Designing a minibinder against a DUF6634 family protein

The target is a DUF6634 family protein from Rhodopseudomonas palustris.

Target sequence: MDLEARIIAASEECDLIRASGGPDDALLADAPTLDPYEFEQISAFRIFRGIVRGHPQLHDGDQISTTLVIAVDPHLRWARTLTGWYRLRHPK

Starting binder: SELEEVLESMLEFYEENEEVLKKKWKEFPILRYFLIAFGLFFAVVRFGKNGDVPFTEEELEELVEILERFKREVEKILEEES

All structures and binding outcomes here are computed estimates, and none has been measured.

The starting binder is our first template. Its R69, in helix 3, forms a salt bridge with target E4. How would R to Y at position 69 change the interaction?

Prediction: It likely wouldn't change it. Tyrosine only grazes E4, while binder F70 picks up target I7. The salt bridge seems dispensable. The template stays.

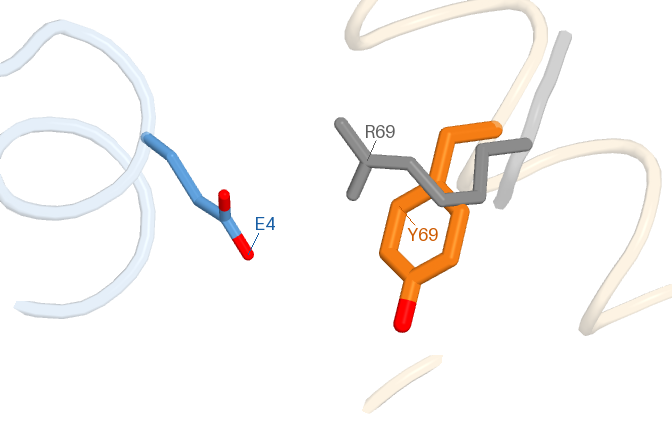
R to Y at position 69 beside target E4, with the old side chain gray, the new one orange and target residues blue. Here and below, any dashes link polar atoms that lie close in one sampled model; the text counts only contacts that most of the models share.

Binder L63, also in helix 3, rests against target L3. Does the variant with L to W at position 63 lose affinity?

Prediction: Yes, affinity is lost. Tryptophan still meets L3, but binder I36 leaves target L82, and binder N50 loses its backbone hydrogen bond to target S65. The bulky ring may shift the binder's seating.

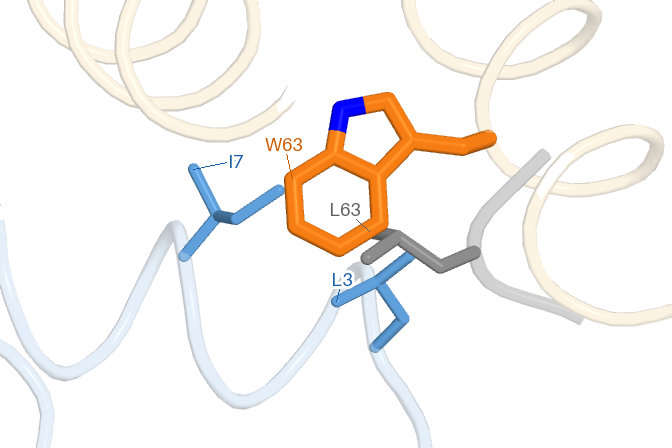
L to W at position 63, with target L3 and I7.

Is binding gained or reduced when L to H at position 63, against target L3, joins R to Y at position 69, against target E4?

Prediction: Reduced. No reliable bound arrangement emerges. Since the tyrosine alone is neutral, suspicion falls on the polar histidine, though it is not tested separately.

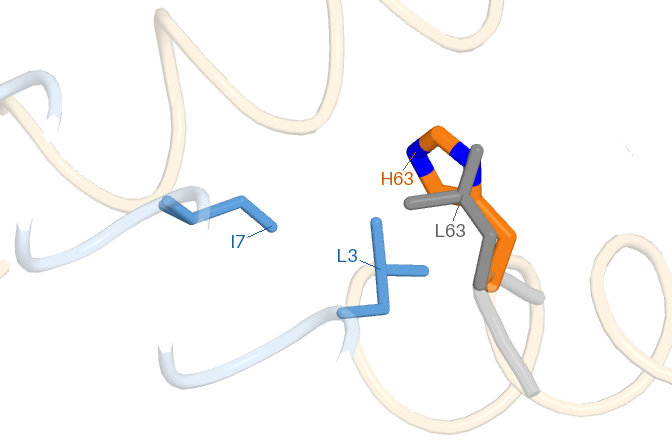
L to H at position 63, with target L3 and I7.

Tell me whether L to Y at position 63, again replacing the leucine on target L3, gains or loses affinity.

Prediction: It loses affinity. The model cannot place this binder with confidence. The site appears to prefer a compact aliphatic side chain to a ring.

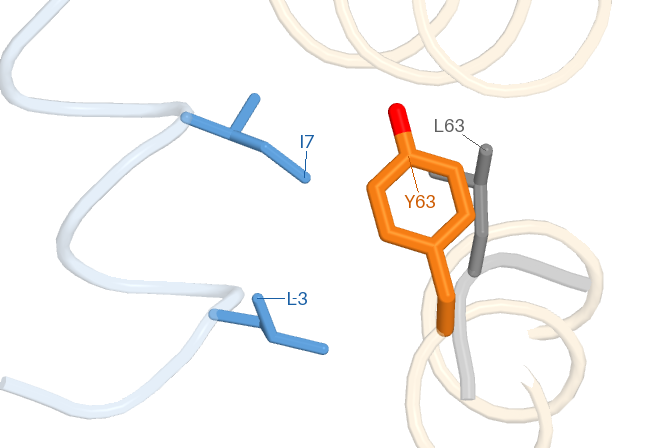
L to Y at position 63, with target L3 and I7.

In helix 2, binder I36 nestles among target I7, A10, S11 and L82. How would I to K at position 36 change the interaction?

Prediction: It would weaken it. Lysine keeps S11 but otherwise turns to target L68 and I70, and binder R32 loses its hydrogen bond to S11. A charge probably suits this largely nonpolar patch poorly.

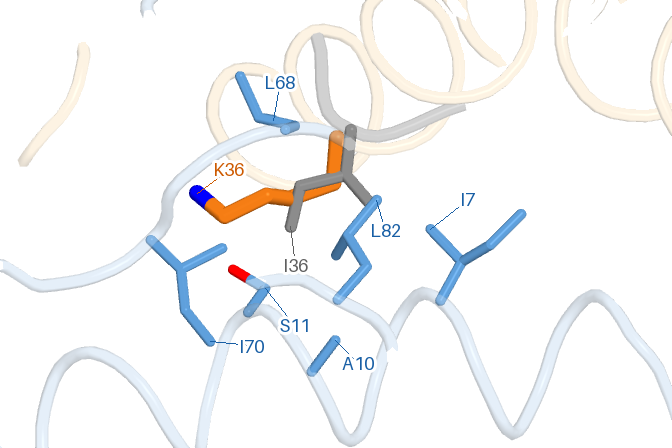
I to K at position 36, with target I7, A10, S11, L68, I70 and L82.

Binder G51, in a loop, brushes target L58 and S65. Does the variant with G to Q at position 51 lose affinity?

Prediction: No, it gains affinity. Glutamine only skims target S65, T66 and T67, while binder F47 moves from S65 onto target E40 and I47. Replacing flexible glycine may steady the loop, though the contacts don't settle the cause. This variant becomes the template.

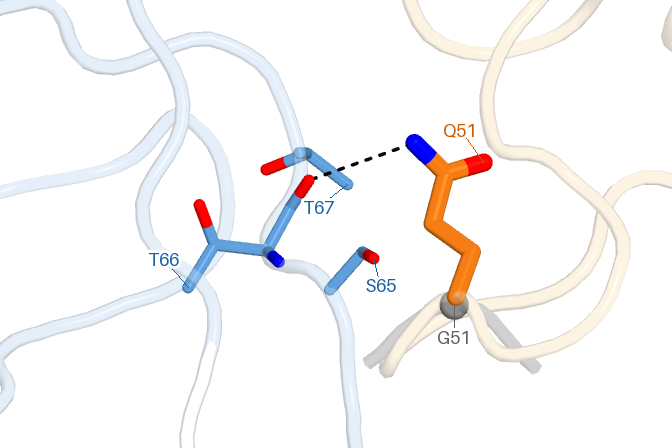
G to Q at position 51, with target S65, T66 and T67.

Binder I36 now lies against target I7, A10 and S11. Is binding gained or reduced with I to R at position 36?

Prediction: Reduced. Arginine retains only S11, and binder R32 again loses its hydrogen bond there. Like lysine, it seems too long and charged to stand in for isoleucine.

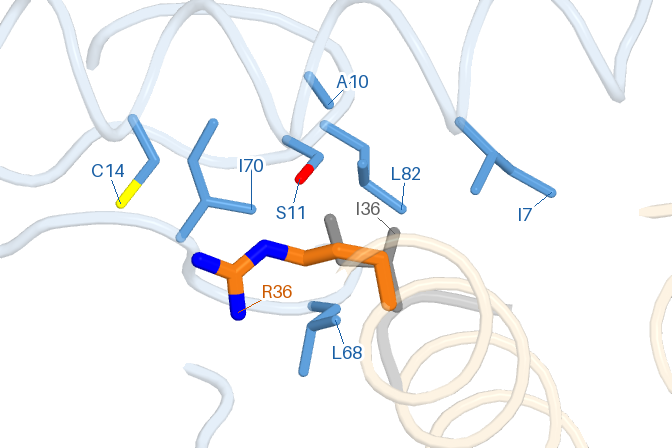
I to R at position 36, with target residues including I7, A10 and S11.

Binder loop residue D52 pairs backbones with target S65, touches T66, and hydrogen bonds to Y86 and the T67 backbone. Binder I66 covers target L3 and E4. Tell me whether D to N at position 52 with I to W at position 66 gains or loses affinity.

Prediction: It loses a great deal. Asparagine holds no lasting contact, tryptophan keeps only E4, and binder N50 and V53 release target S65 and T83. The loop seems to come loose, but this variant alone cannot assign blame.

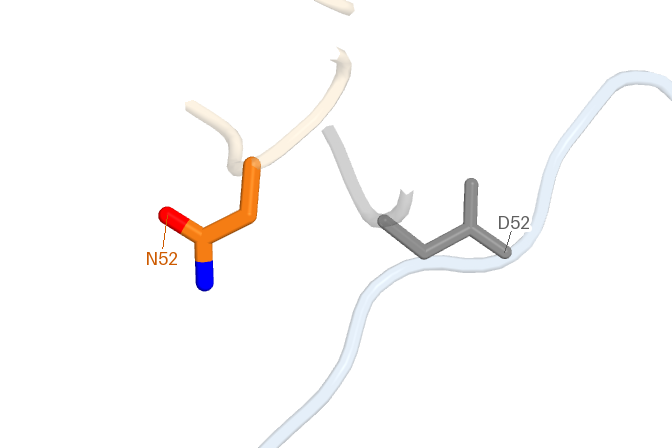
D to N at position 52, with the old binder laid onto the new pose and no target residues drawn.

Binder F47, in helix 2, lies on the target's strands at E40 and I47. How would F to N at position 47 change the interaction?

Prediction: It would weaken it. Asparagine touches target S65 instead. A small polar group presumably cannot cover the surface that the ring does.

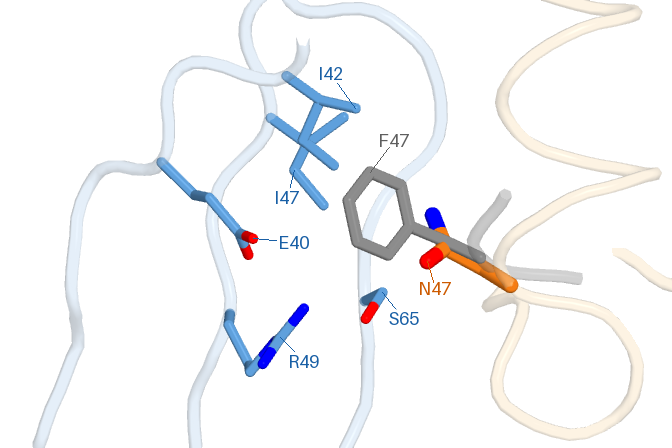
F to N at position 47, with target E40, I42, I47, R49 and S65.

Return to binder D52 and its contacts with target S65, T66, T67 and Y86. Does the variant with only D to N at position 52 lose affinity?

Prediction: Yes, and heavily. Asparagine bonds to target H55 and T83 instead, and binder N50 loses its backbone pairing with S65. The shapes are similar, but the amide trades an acceptor oxygen for a donor, which likely breaks the network around the carboxylate. This mutation could by itself explain the earlier paired loss.

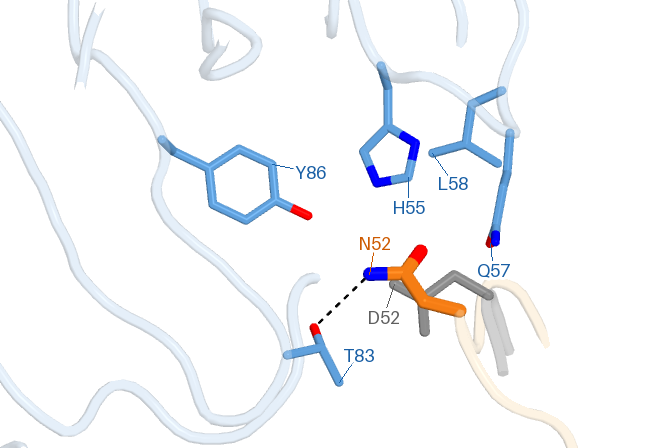
D to N at position 52, with the old binder laid onto the new pose, near target H55, T83 and Y86.

In the same binder loop, Q51 skims target S65 through T67, and V53 leans on target T83. Is binding gained or reduced with Q to G at position 51 and V to A at position 53?

Prediction: Reduced. Glycine grazes target L58 and S65, and alanine scarcely reaches T67 and T83. Undoing the earlier gain at 51 could be enough, so alanine's share is uncertain.

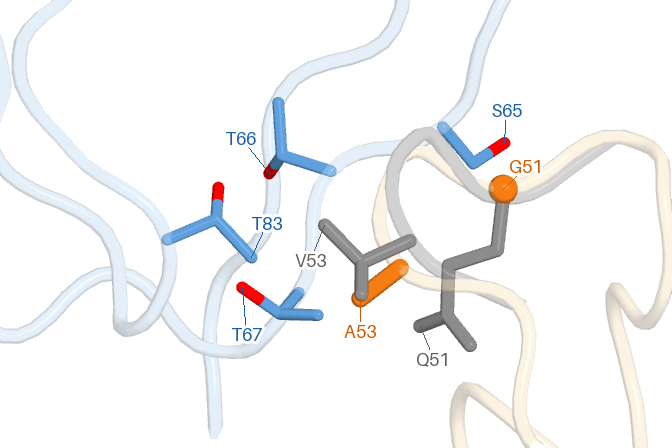
Q to G at position 51 and V to A at position 53, with target S65, T66, T67 and T83.

Binder L40, in helix 2, contacts target L82, and R69 still bridges to target E4. Tell me whether L to T at position 40 with R to V at position 69 gains or loses affinity.

Prediction: It gains affinity. Threonine keeps L82, while valine has no stable partner. Binder D52 adds target I64, and binder F70 shifts from E4 to target I7. Smaller side chains may let the binder settle better, but neither mutation can be credited alone. Both enter the template.

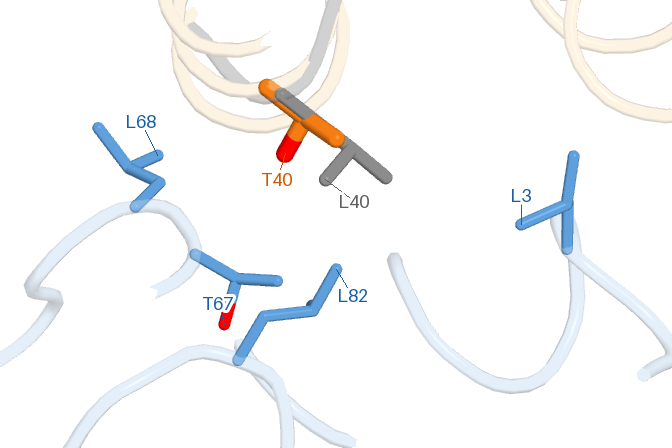
L to T at position 40, with target L3, T67, L68 and L82.

In helix 3, binder E62 touches target L3 and sits near the like-charged D2, while I66 covers target L3 and E4. How would E to L at position 62 with I to E at position 66 change the interaction?

Prediction: It would weaken it sharply. No trustworthy complex is found. A glutamate facing nonpolar L3 and acidic E4 is a plausible cause, although the mutations are not separated.

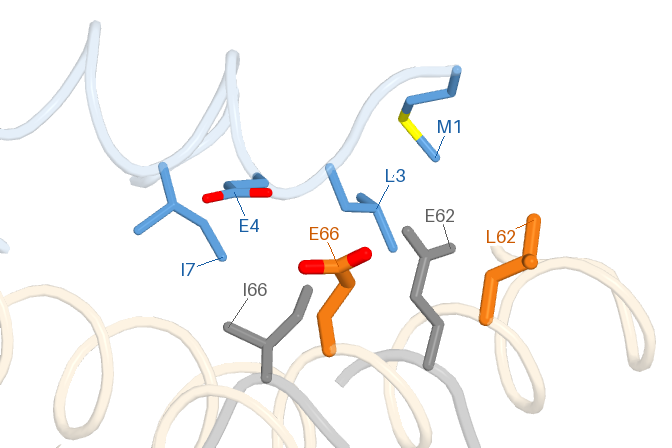
E to L at position 62 and I to E at position 66, with target M1, L3, E4 and I7.

Binder Y33, in helix 2, presses on target I8 and S11. Does the variant with Y to M at position 33 lose affinity?

Prediction: Yes, affinity is lost. Methionine keeps I8 and trades S11 for target I7, which binder F70 leaves. The flat ring may fit this helical face better than a flexible chain.

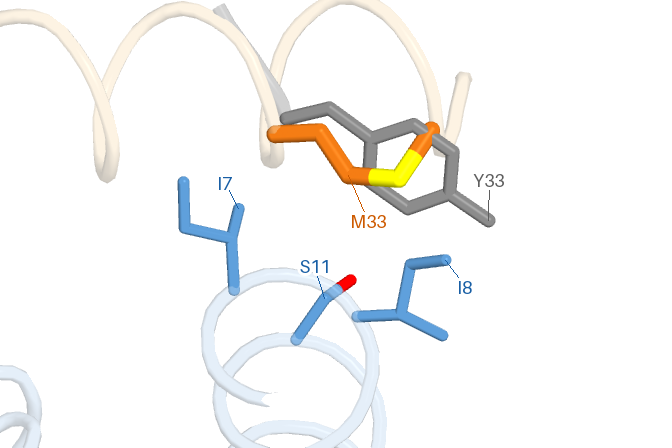
Y to M at position 33, with target I7, I8 and S11.

In helix 1, binder L11 has no regular target contact, and K26 sits near the like-charged target R18. Is binding gained or reduced with L to E at position 11 and K to Y at position 26?

Prediction: Greatly reduced. Tyrosine lies against R18, glutamate stays clear of the target, and binder Y14 loses a hydrogen bond to target S43. The contacts explain little. Glutamate might disturb the binder's own core, but neither mutation is tested alone.

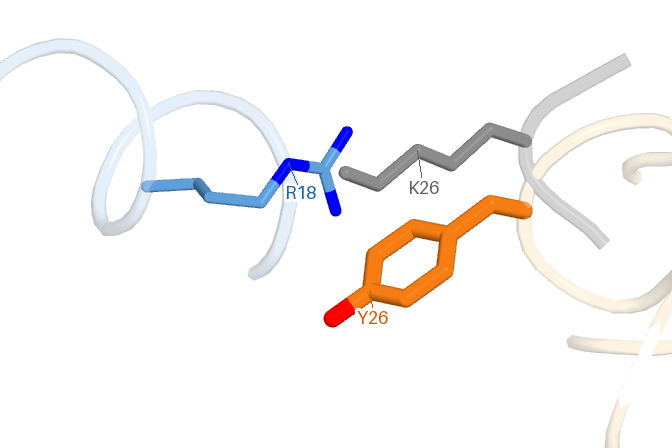
K to Y at position 26, with target R18.

Binder W25, also in helix 1, just brushes target R18. Tell me whether W to N at position 25 gains or loses affinity.

Prediction: It gains affinity. Asparagine makes no persistent contact, and the distant binder F70 regains target E4. These contacts offer no clear reason for the gain. The mutation joins the template.

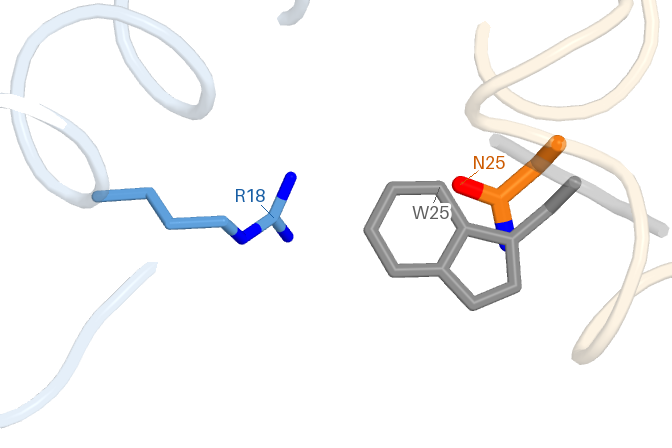
W to N at position 25, with target R18.

Binder Y14, in helix 1, hydrogen bonds to target S43 and rests on target F45. How would Y to F at position 14 change the interaction?

Prediction: It likely wouldn't change it. Phenylalanine keeps F45 and gives up the hydrogen bond, suggesting that the hydroxyl adds little. The template keeps tyrosine.

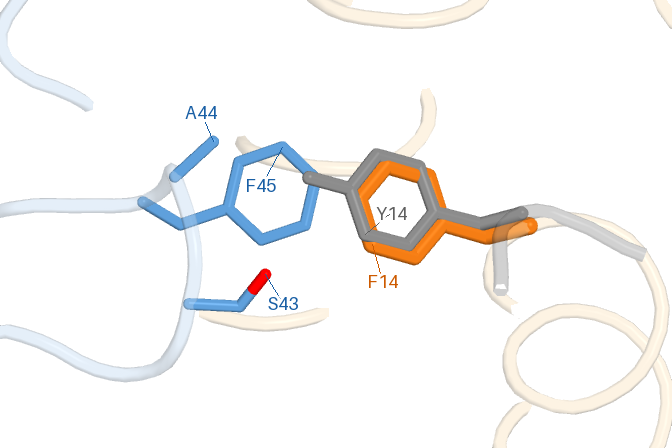
Y to F at position 14, with target S43, A44 and F45.

The best design carries W to N at position 25, L to T at position 40, G to Q at position 51 and R to V at position 69. It is predicted to bind far better than the start, with a confidently modelled interface.

Final binder: SELEEVLESMLEFYEENEEVLKKKNKEFPILRYFLIAFGTFFAVVRFGKNQDVPFTEEELEELVEILEVFKREVEKILEEES

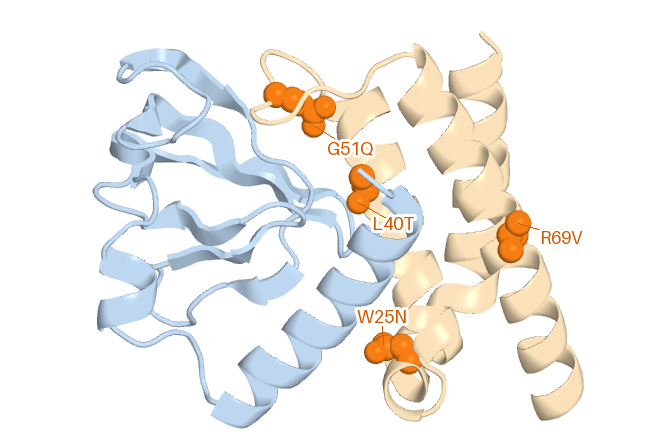
The final complex, with the target pale blue, the binder pale orange and the side chains that differ from the start as orange spheres.

What does this target want? Along its first helix, the predictions favor nonpolar cover: binder L63 and I66 over target L3, I36 against target I7 and A10, and Y33 over target I8 and S11. Binder R32 adds a salt bridge to target D15. Around the target's I42, F45 and I47, the model places aromatic rings from binder positions 14, 38, 42 and 47, with either tyrosine or phenylalanine serving at 14.

Along target S65 through T67, the predictions favor backbone pairing by the binder's loop, with aspartate at 52 reaching target Y86 and glutamine rather than glycine at 51. They also favor asparagine over tryptophan at binder position 25, and threonine at 40 together with valine at 69, where no salt bridge seems needed. They disfavor rings at 63, positive charge at 36, methionine at 33, and asparagine at 47 or, above all, at 52.